# Reshaping a nanobody against a HEPN domain protein

The starting design is a 120-residue nanobody that lies against a mostly helical face of its target, the SAV-6107-like HEPN domain-containing protein from unclassified Candidatus Rokubacteria. All structures and binding effects here, however believable, are computed rather than measured.

Target sequence: MRDRLRVVDRSLKDATVTAISDDLRFQTAYEAALQLATIVLAAAGYRSTAQRGHHWVAFEALAEILGPDHREVADYLQQAKDKRHRSHYDAVGEIAESEVKELVVEVRKLKSTVLGWLRQRYPRLAP

Starting nanobody: QVQLQESGGGSVQAGGSLRLSCVASGSISRVFLMDWYRQAPGKQRELVAGISRGGRTQYGDFVKGRFTISRDNAKNTVYLQMDSLKPEDTAVYYCAALVTDGDGELHDYWGHGTQVTVSS

A model of the two together, with the target as the first chain:
């Protein structure tokens, strides 16, 4: 739990480094989002990851566990997943800096949501 | 405990269609996700399609509009309509579900698989 949160904090910090490409910054912020979803799944008792470790499952389960008020952020992350996938295969430089900044803001909001949720439901796991 | 049973597999010629069904039974509290995966000999298992409780869907890139996933929440059943089948679609197709048990914990369940064979 705490190790994953340290990875989230490091990834969010690294995504603000303007010396690297916006595509890499986006990928780094995206990995933070995936770690946050993984934290929620693990805290809710998700026991099997081998055959269901793909990113779509993580973000759909996030919405189901956190509840309907968080459907919009889950949908946004599904769109970020698709954008990351296309960036890998279509063309270099498809990610604008504004998209990086937006993702970083949304992932920071998600971090606050996840920490608040842990504090309420699983206070022993909260930092 | 939850059990998943696939049906509807079989042999068809290229260009044909099949409809797979998967029924979840047992001590079911809530089904978040139901998915279809496939595995051909010598290949890794891959996502074919998934559907959430709210009806949101995801498809594997290779599907390209040929398959449609749907679910009947009242029957705890998921369907996969497969059209325009190609020999490359030959595989064992597995149903999977992410389910909350009575304690509120999430569990993965997998079916036994159903064979789909598409001949030239």
């Amino acid at each position: 739990m705490r190790d994953r949160l340290r990875v989230v904090d490091r990834s969010l910090k690294d995504a603000t480094v303007t010396a690297i490409s916006d595509d890499l910054r986006f990928q780094t912020a995206y990995e933070a989002a995936l770690q946050l979803a993984t934290i929620v799944l693990a805290a809710a008792g998700y026991r099997s990851t081998a055959q269901r470790g793909h990113h779509w499952v993580a973000f759909e389960a996030l919405a189901e566990i956190l509840g309907p008020d968080h459907r919009e952020v889950a949908d946004y992350l599904q769109q970020a997943k698709d954008k990351r996938h296309r960036s890998h295969y279509d063309a270099v430089g498809e990610i604008a800096e504004s998209e990086v900044k937006e993702l970083v803001v949304e992932v920071r909001k998600l971090k606050s949501t996840v920490l608040g949720w842990l504090r309420q439901r699983y206070p022993r796991l909260a930092p | 405990q939850v059990q998943l049973q696939e049906s509807g597999g079989g042999s068809v010629q290229a260009g044909g269609s099949l409809r797979l069904s998967c029924v979840a039974s047992g001590s079911i509290s809530r089904v978040f996700l139901m998915d279809w995966y496939r595995q051909a000999p010598g290949k890794q298992r891959e996502l074919v399609a998934g559907i959430s409780r709210g009806g949101r869907t995801q498809y594997g890139d290779f599907v390209k509009g040929r398959f449609t996933i749907s679910r009947d929440n009242a029957k705890n059943t998921v369907y996969l309509q497969m059209d325009s089948l190609k020999p490359e679609d030959t595989a064992v197709y597995y149903c999977a579900a992410l389910v909350t048990d009575g304690d509120g914990e999430l569990h993965d369940y997998w079916g036994h698989g159903t064979q789909v064979t598409v001949s030239s």

Numbering runs sequentially along each chain, not by an antibody scheme. In the binder's CDR1, L33 rests on target W56, V57 and E60. In CDR2, R53 and R56 form salt bridges with target E64 and D75, respectively. CDR3 sets L98 and L106 against target Y46, while framework residues Y37 and L47 meet target H54. Each mutant is built on the running best, initially this design, and compared with it.

## 1. Q58K

Binder Q58, in CDR2, lies against target W56. What happens when it becomes a positively charged lysine?

Result: The mutant ranks lower and is set aside. It has no reliable modelled pose, so the cause is uncertain, though repulsion from nearby target K81 is plausible.

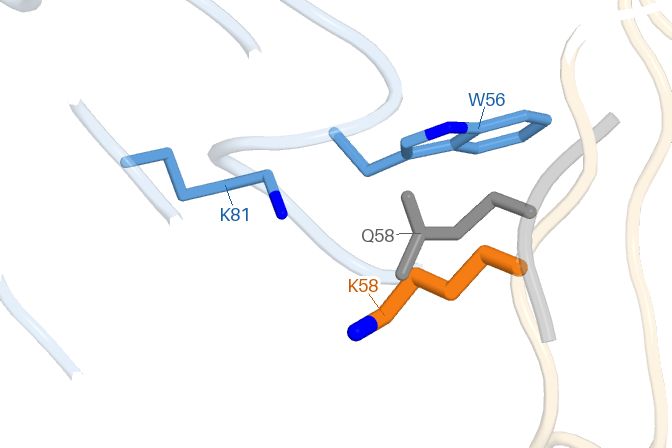
Q58K is shown near target W56 and K81, with the old side chain gray, the new one orange and target residues blue. Dashes in these pictures mark polar contacts in a single prediction; the discussion ignores those that don't recur across predictions.

## 2. R56D

Binder R56, in CDR2, touches target E60 and pairs with target D75, but also presses against the like-charged target R71. How does reversing its charge play out?

Result: R56D is predicted to impair binding, so arginine stays. The mutant cannot be placed with confidence. Facing two target carboxylates probably costs aspartate more than it gains from target R71.

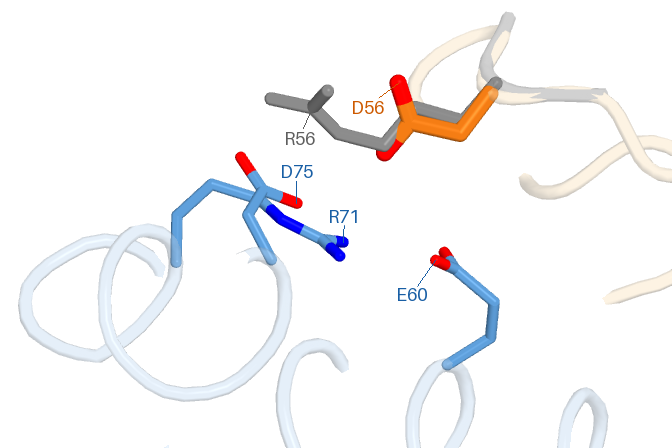
R56D, laid onto the earlier design's pose, appears with target E60, R71 and D75.

## 3. F32V

In CDR1, binder F32 leans on target E64. What does trading its ring for a small, branched valine do?

Result: This mutant ranks higher and becomes the running best. V32 touches target A61 as well as E64. Elsewhere, the backbone of binder D103 gains a hydrogen bond to target R121, while binder D108 loses one to target Y46. The smaller side chain may let the loop settle closer to the helix.

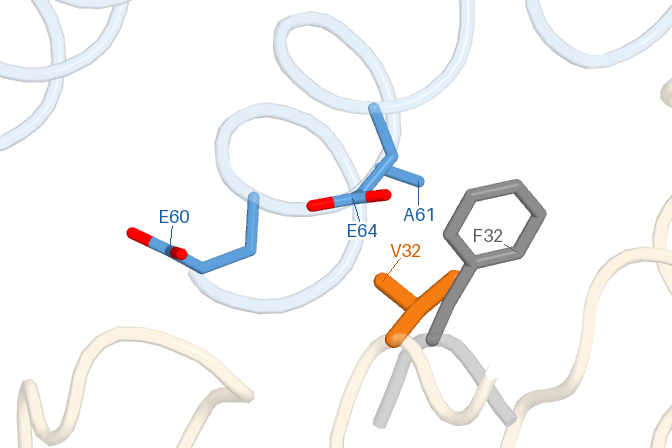
F32V is drawn beside target E60, A61 and E64.

## 4. L98W+L106G

Both CDR3 leucines contact target Y46, and L106 also touches target I65 and shares a backbone hydrogen bond with target A44. What if one grows and the other loses its side chain?

Result: The pair is expected to make a far weaker binder and is dropped. No trustworthy pose emerges. Tryptophan may crowd target Y46, and glycine may leave a gap and loosen the loop, but their effects cannot be separated.

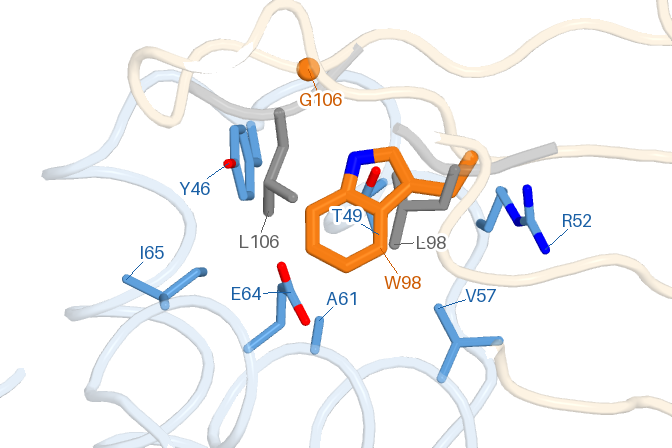
L98W+L106G is shown amid target residues including Y46, V57 and I65.

## 5. L106F

Binder L106 sits against target Y46 and I65, its backbone bonded to that of target A44. How does phenylalanine fare here?

Result: It ranks lower, and leucine remains. The ring keeps both packing partners and reaches target E64, but the bond to target A44 disappears, as does that between binder D103 and target R121. The added bulk seems to nudge CDR3 out of position.

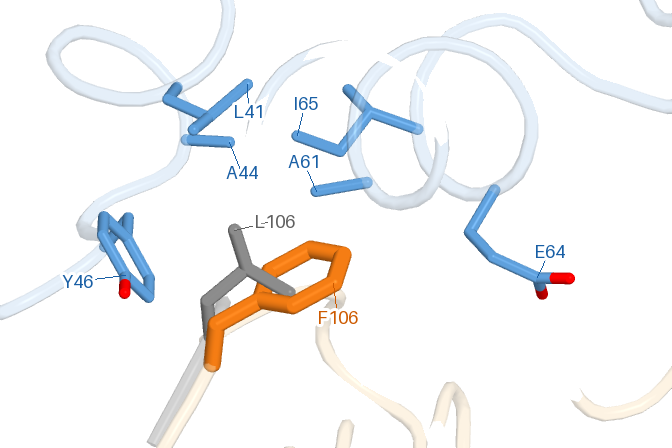
L106F appears with target L41, A44, Y46, A61, E64 and I65.

## 6. L106Y

What about tyrosine, a ring with a hydroxyl, in place of the same binder leucine beside target A44, Y46 and I65?

Result: A weaker binder is expected, so the running best stands. Y106 touches all three but lacks the backbone hydrogen bond, and binder S52 loses its packing and hydrogen bond with target E60. Both rings forfeit the bond to target A44, suggesting that this site fits leucine's size and shape better.

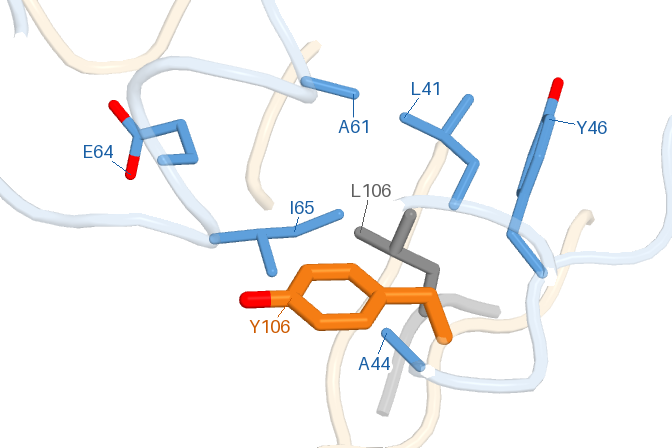
L106Y is drawn among target residues including A44, Y46 and I65.

## 7. R30K+L98D

Binder R30, in CDR1, forms a salt bridge with target E64, and binder L98 rests on target Y46. What follows from keeping the first positive and making the second negative?

Result: The mutant ranks far lower, lacks a dependable pose and is discarded. Burying a carboxylate against an aromatic ring is the likelier culprit, since it must shed water, although neither mutation is tested alone.

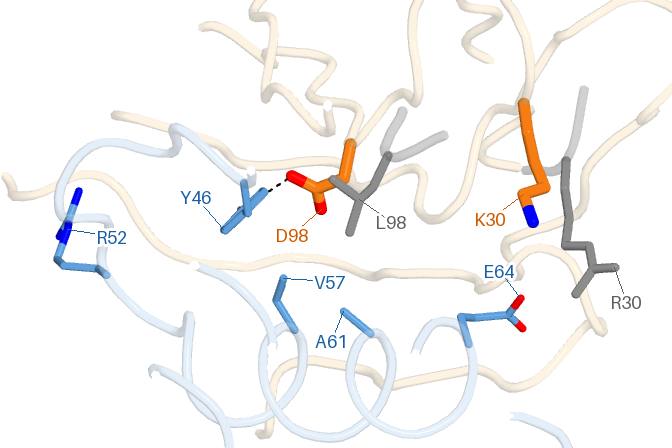
R30K+L98D is shown with target Y46, R52, V57, A61 and E64.

## 8. L33W

In the running best, binder L33 nestles against target W56 and V57. What is the effect of a much larger tryptophan?

Result: L33W is predicted to impair binding severely and is not kept. Its contacts cannot be assigned reliably, but there may be too little room for an indole against this helix.

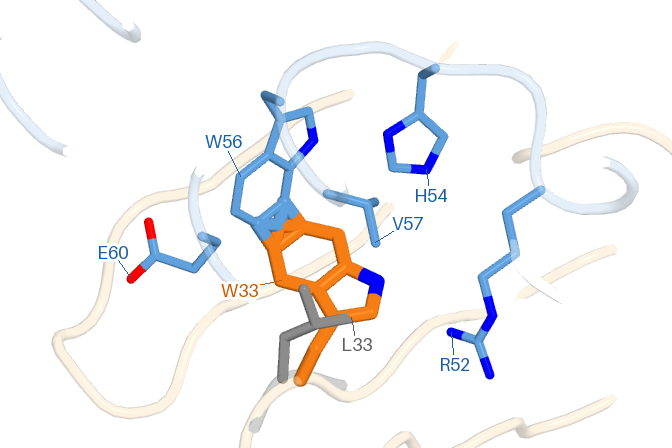
L33W appears beside target R52, H54, W56, V57 and E60.

## 9. G50V+R53Y

In CDR2, binder G50 grazes target W56, and binder R53 pairs with target E64. How do valine and tyrosine compare?

Result: Together they rank far lower, leaving the running best unchanged. No convincing complex is modelled. Valine might collide with target W56, and tyrosine cannot form the salt bridge; either or both could be responsible.

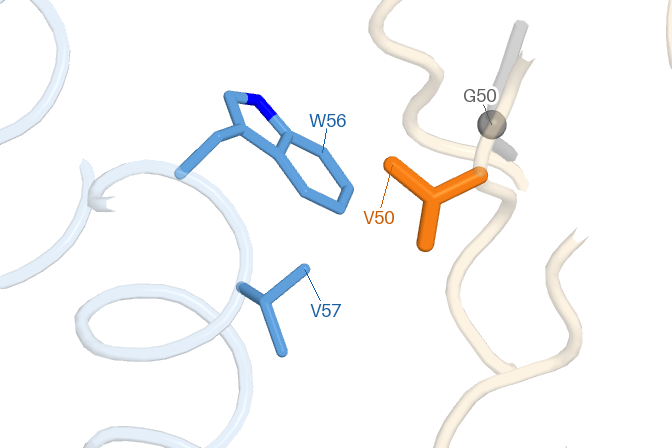
G50V is drawn next to target W56 and V57.

## 10. L33Y

Tyrosine is smaller than tryptophan and has a polar tip. What happens when it replaces binder L33 against target W56 and V57?

Result: The mutant is expected to be a much weaker binder and is rejected. Its placement is uncertain too, but the similar outcomes of two aromatics point to a size limit here.

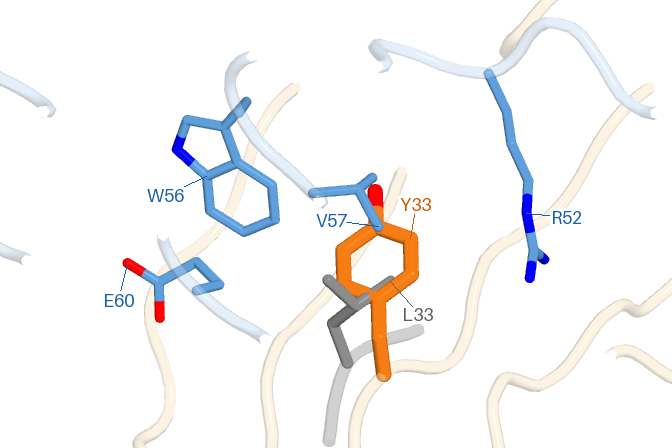
L33Y is shown with target R52, W56, V57 and E60.

## 11. D108S

Binder D108, in CDR3, touches target Y46 and R52 and forms a salt bridge with the latter. What does a neutral serine do?

Result: The ranking hardly moves, and D108 is retained. Serine still meets target Y46, but binder positions 35, 37 and 108 lose interactions with target R52, and binder L47 slips off target H54. The salt bridges to this arginine apparently add little, perhaps because water competes well for the charges.

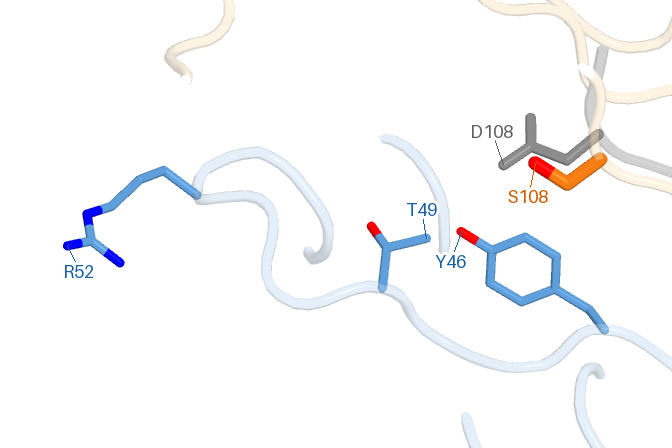
D108S appears near target Y46, T49 and R52.

## 12. E105R

Binder E105, in CDR3, lies against target A44 at the end of a helix. What comes of switching it from negative to positive?

Result: E105R is predicted to improve binding and joins F32V in the running best. Arginine touches the same target alanine, and binder R30 loses its salt bridge to target E64, so the contacts do not explain the gain. One possibility is that a positive charge suits the partial negative charge at the helix's C-terminal end.

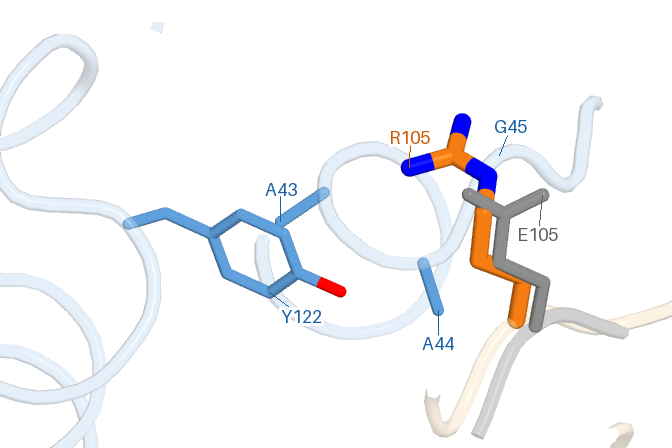
E105R is drawn with target A43, A44, G45 and Y122.

## 13. L33I+Q58A

Binder L33 contacts target W56 and V57, while binder Q58 touches target W56 and now hydrogen-bonds to target K81. What if the first is reshaped and the second shortened?

Result: Predicted binding is about the same, and neither mutation is adopted. I33 adds contact with target E60; A58 keeps target W56 but gives up the hydrogen bond. That bond may be dispensable, or the two effects may cancel.

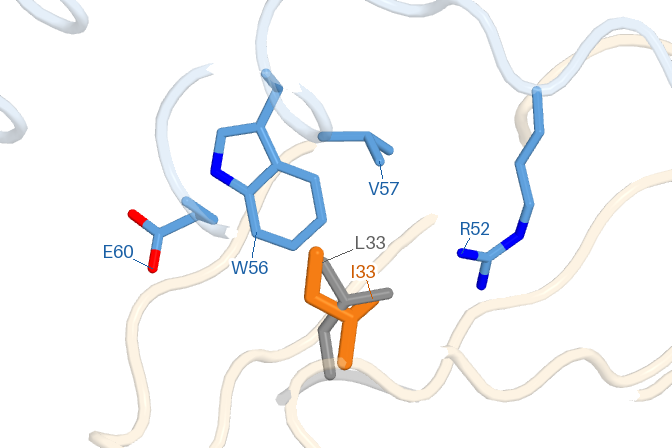
L33I is shown beside target R52, W56, V57 and E60.

## 14. D35N+G104E

Binder D35, in CDR1, pairs with target R52, and binder G104, in CDR3, just brushes target A44. How does removing one negative charge and adding another turn out?

Result: The mutant ranks roughly level with the running best and is not carried forward. E104 gains a hydrogen bond to target W117 and a salt bridge to target R121. N35 only skims target W56 and V57, while target R52 loses its salt bridges to binder positions 35 and 108 and its contact with binder Y37. Gains may offset losses, or both may be small.

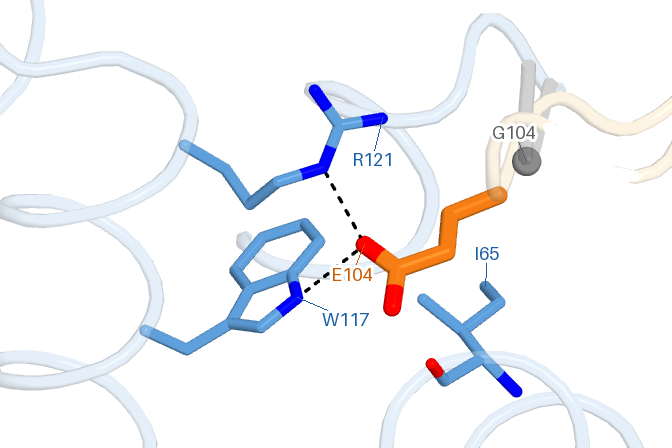
G104E appears with target I65, W117 and R121.

## 15. L33V+G54A

Binder L33 rests on target W56 and V57, whereas binder G54, in CDR2, has no lasting target contact. What happens when the first loses a carbon and the second gains one?

Result: A stronger binder is expected, and this becomes the running best. V33 keeps both partners, and A54 lightly touches target E60 and R71. Binder R30 regains its salt bridge to target E64, binder V32 and R53 gain packing on target A61 and E64, respectively, and binder R56 is no longer close to target R71. A compact valine may let both loops seat better, or alanine may stiffen CDR2, but neither can be credited alone.

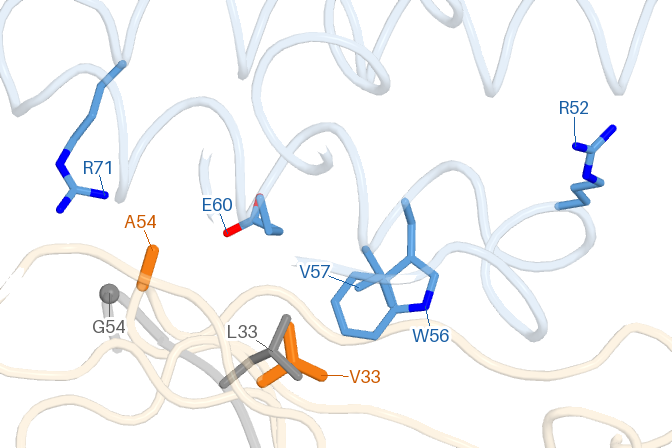
L33V+G54A is drawn with target R52, W56, V57, E60 and R71.

## What this target wants from a binder

The best design overall is F32V+L33V+G54A+E105R. It ranks far higher than the start, and its interface is predicted with moderate confidence.

Final nanobody: QVQLQESGGGSVQAGGSLRLSCVASGSISRVVVMDWYRQAPGKQRELVAGISRAGRTQYGDFVKGRFTISRDNAKNTVYLQMDSLKPEDTAVYYCAALVTDGDGRLHDYWGHGTQVTVSS

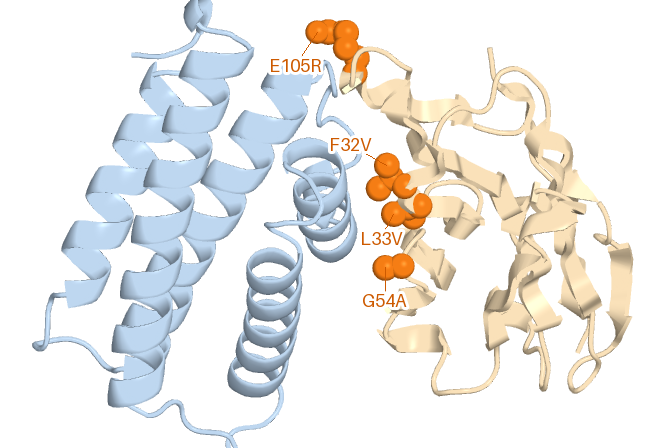
The whole final complex is shown with the target pale blue, the binder pale orange and side chains that differ from the start as orange spheres.

The predictions favor compact aliphatic side chains at binder positions 32 and 33, facing target W56, V57, A61 and E64. Around them, they favor keeping binder R30, R53 and R56 against the target's acidic E60, E64 and D75. In CDR3, they favor leucines at 98 and 106 on target Y46, with the backbone of 106 bonded to target A44, and arginine over glutamate at 105. Alanine at binder position 54 is supported only alongside V33, and salt bridges to target R52 appear optional.

On the binder, the predictions argue against aromatic rings at 33 and 106, aspartate at 56 and lysine at 58. Less certainly, because the evidence comes from paired mutations, they also disfavor tryptophan or aspartate at 98, glycine at 106, valine at 50 and tyrosine at 53.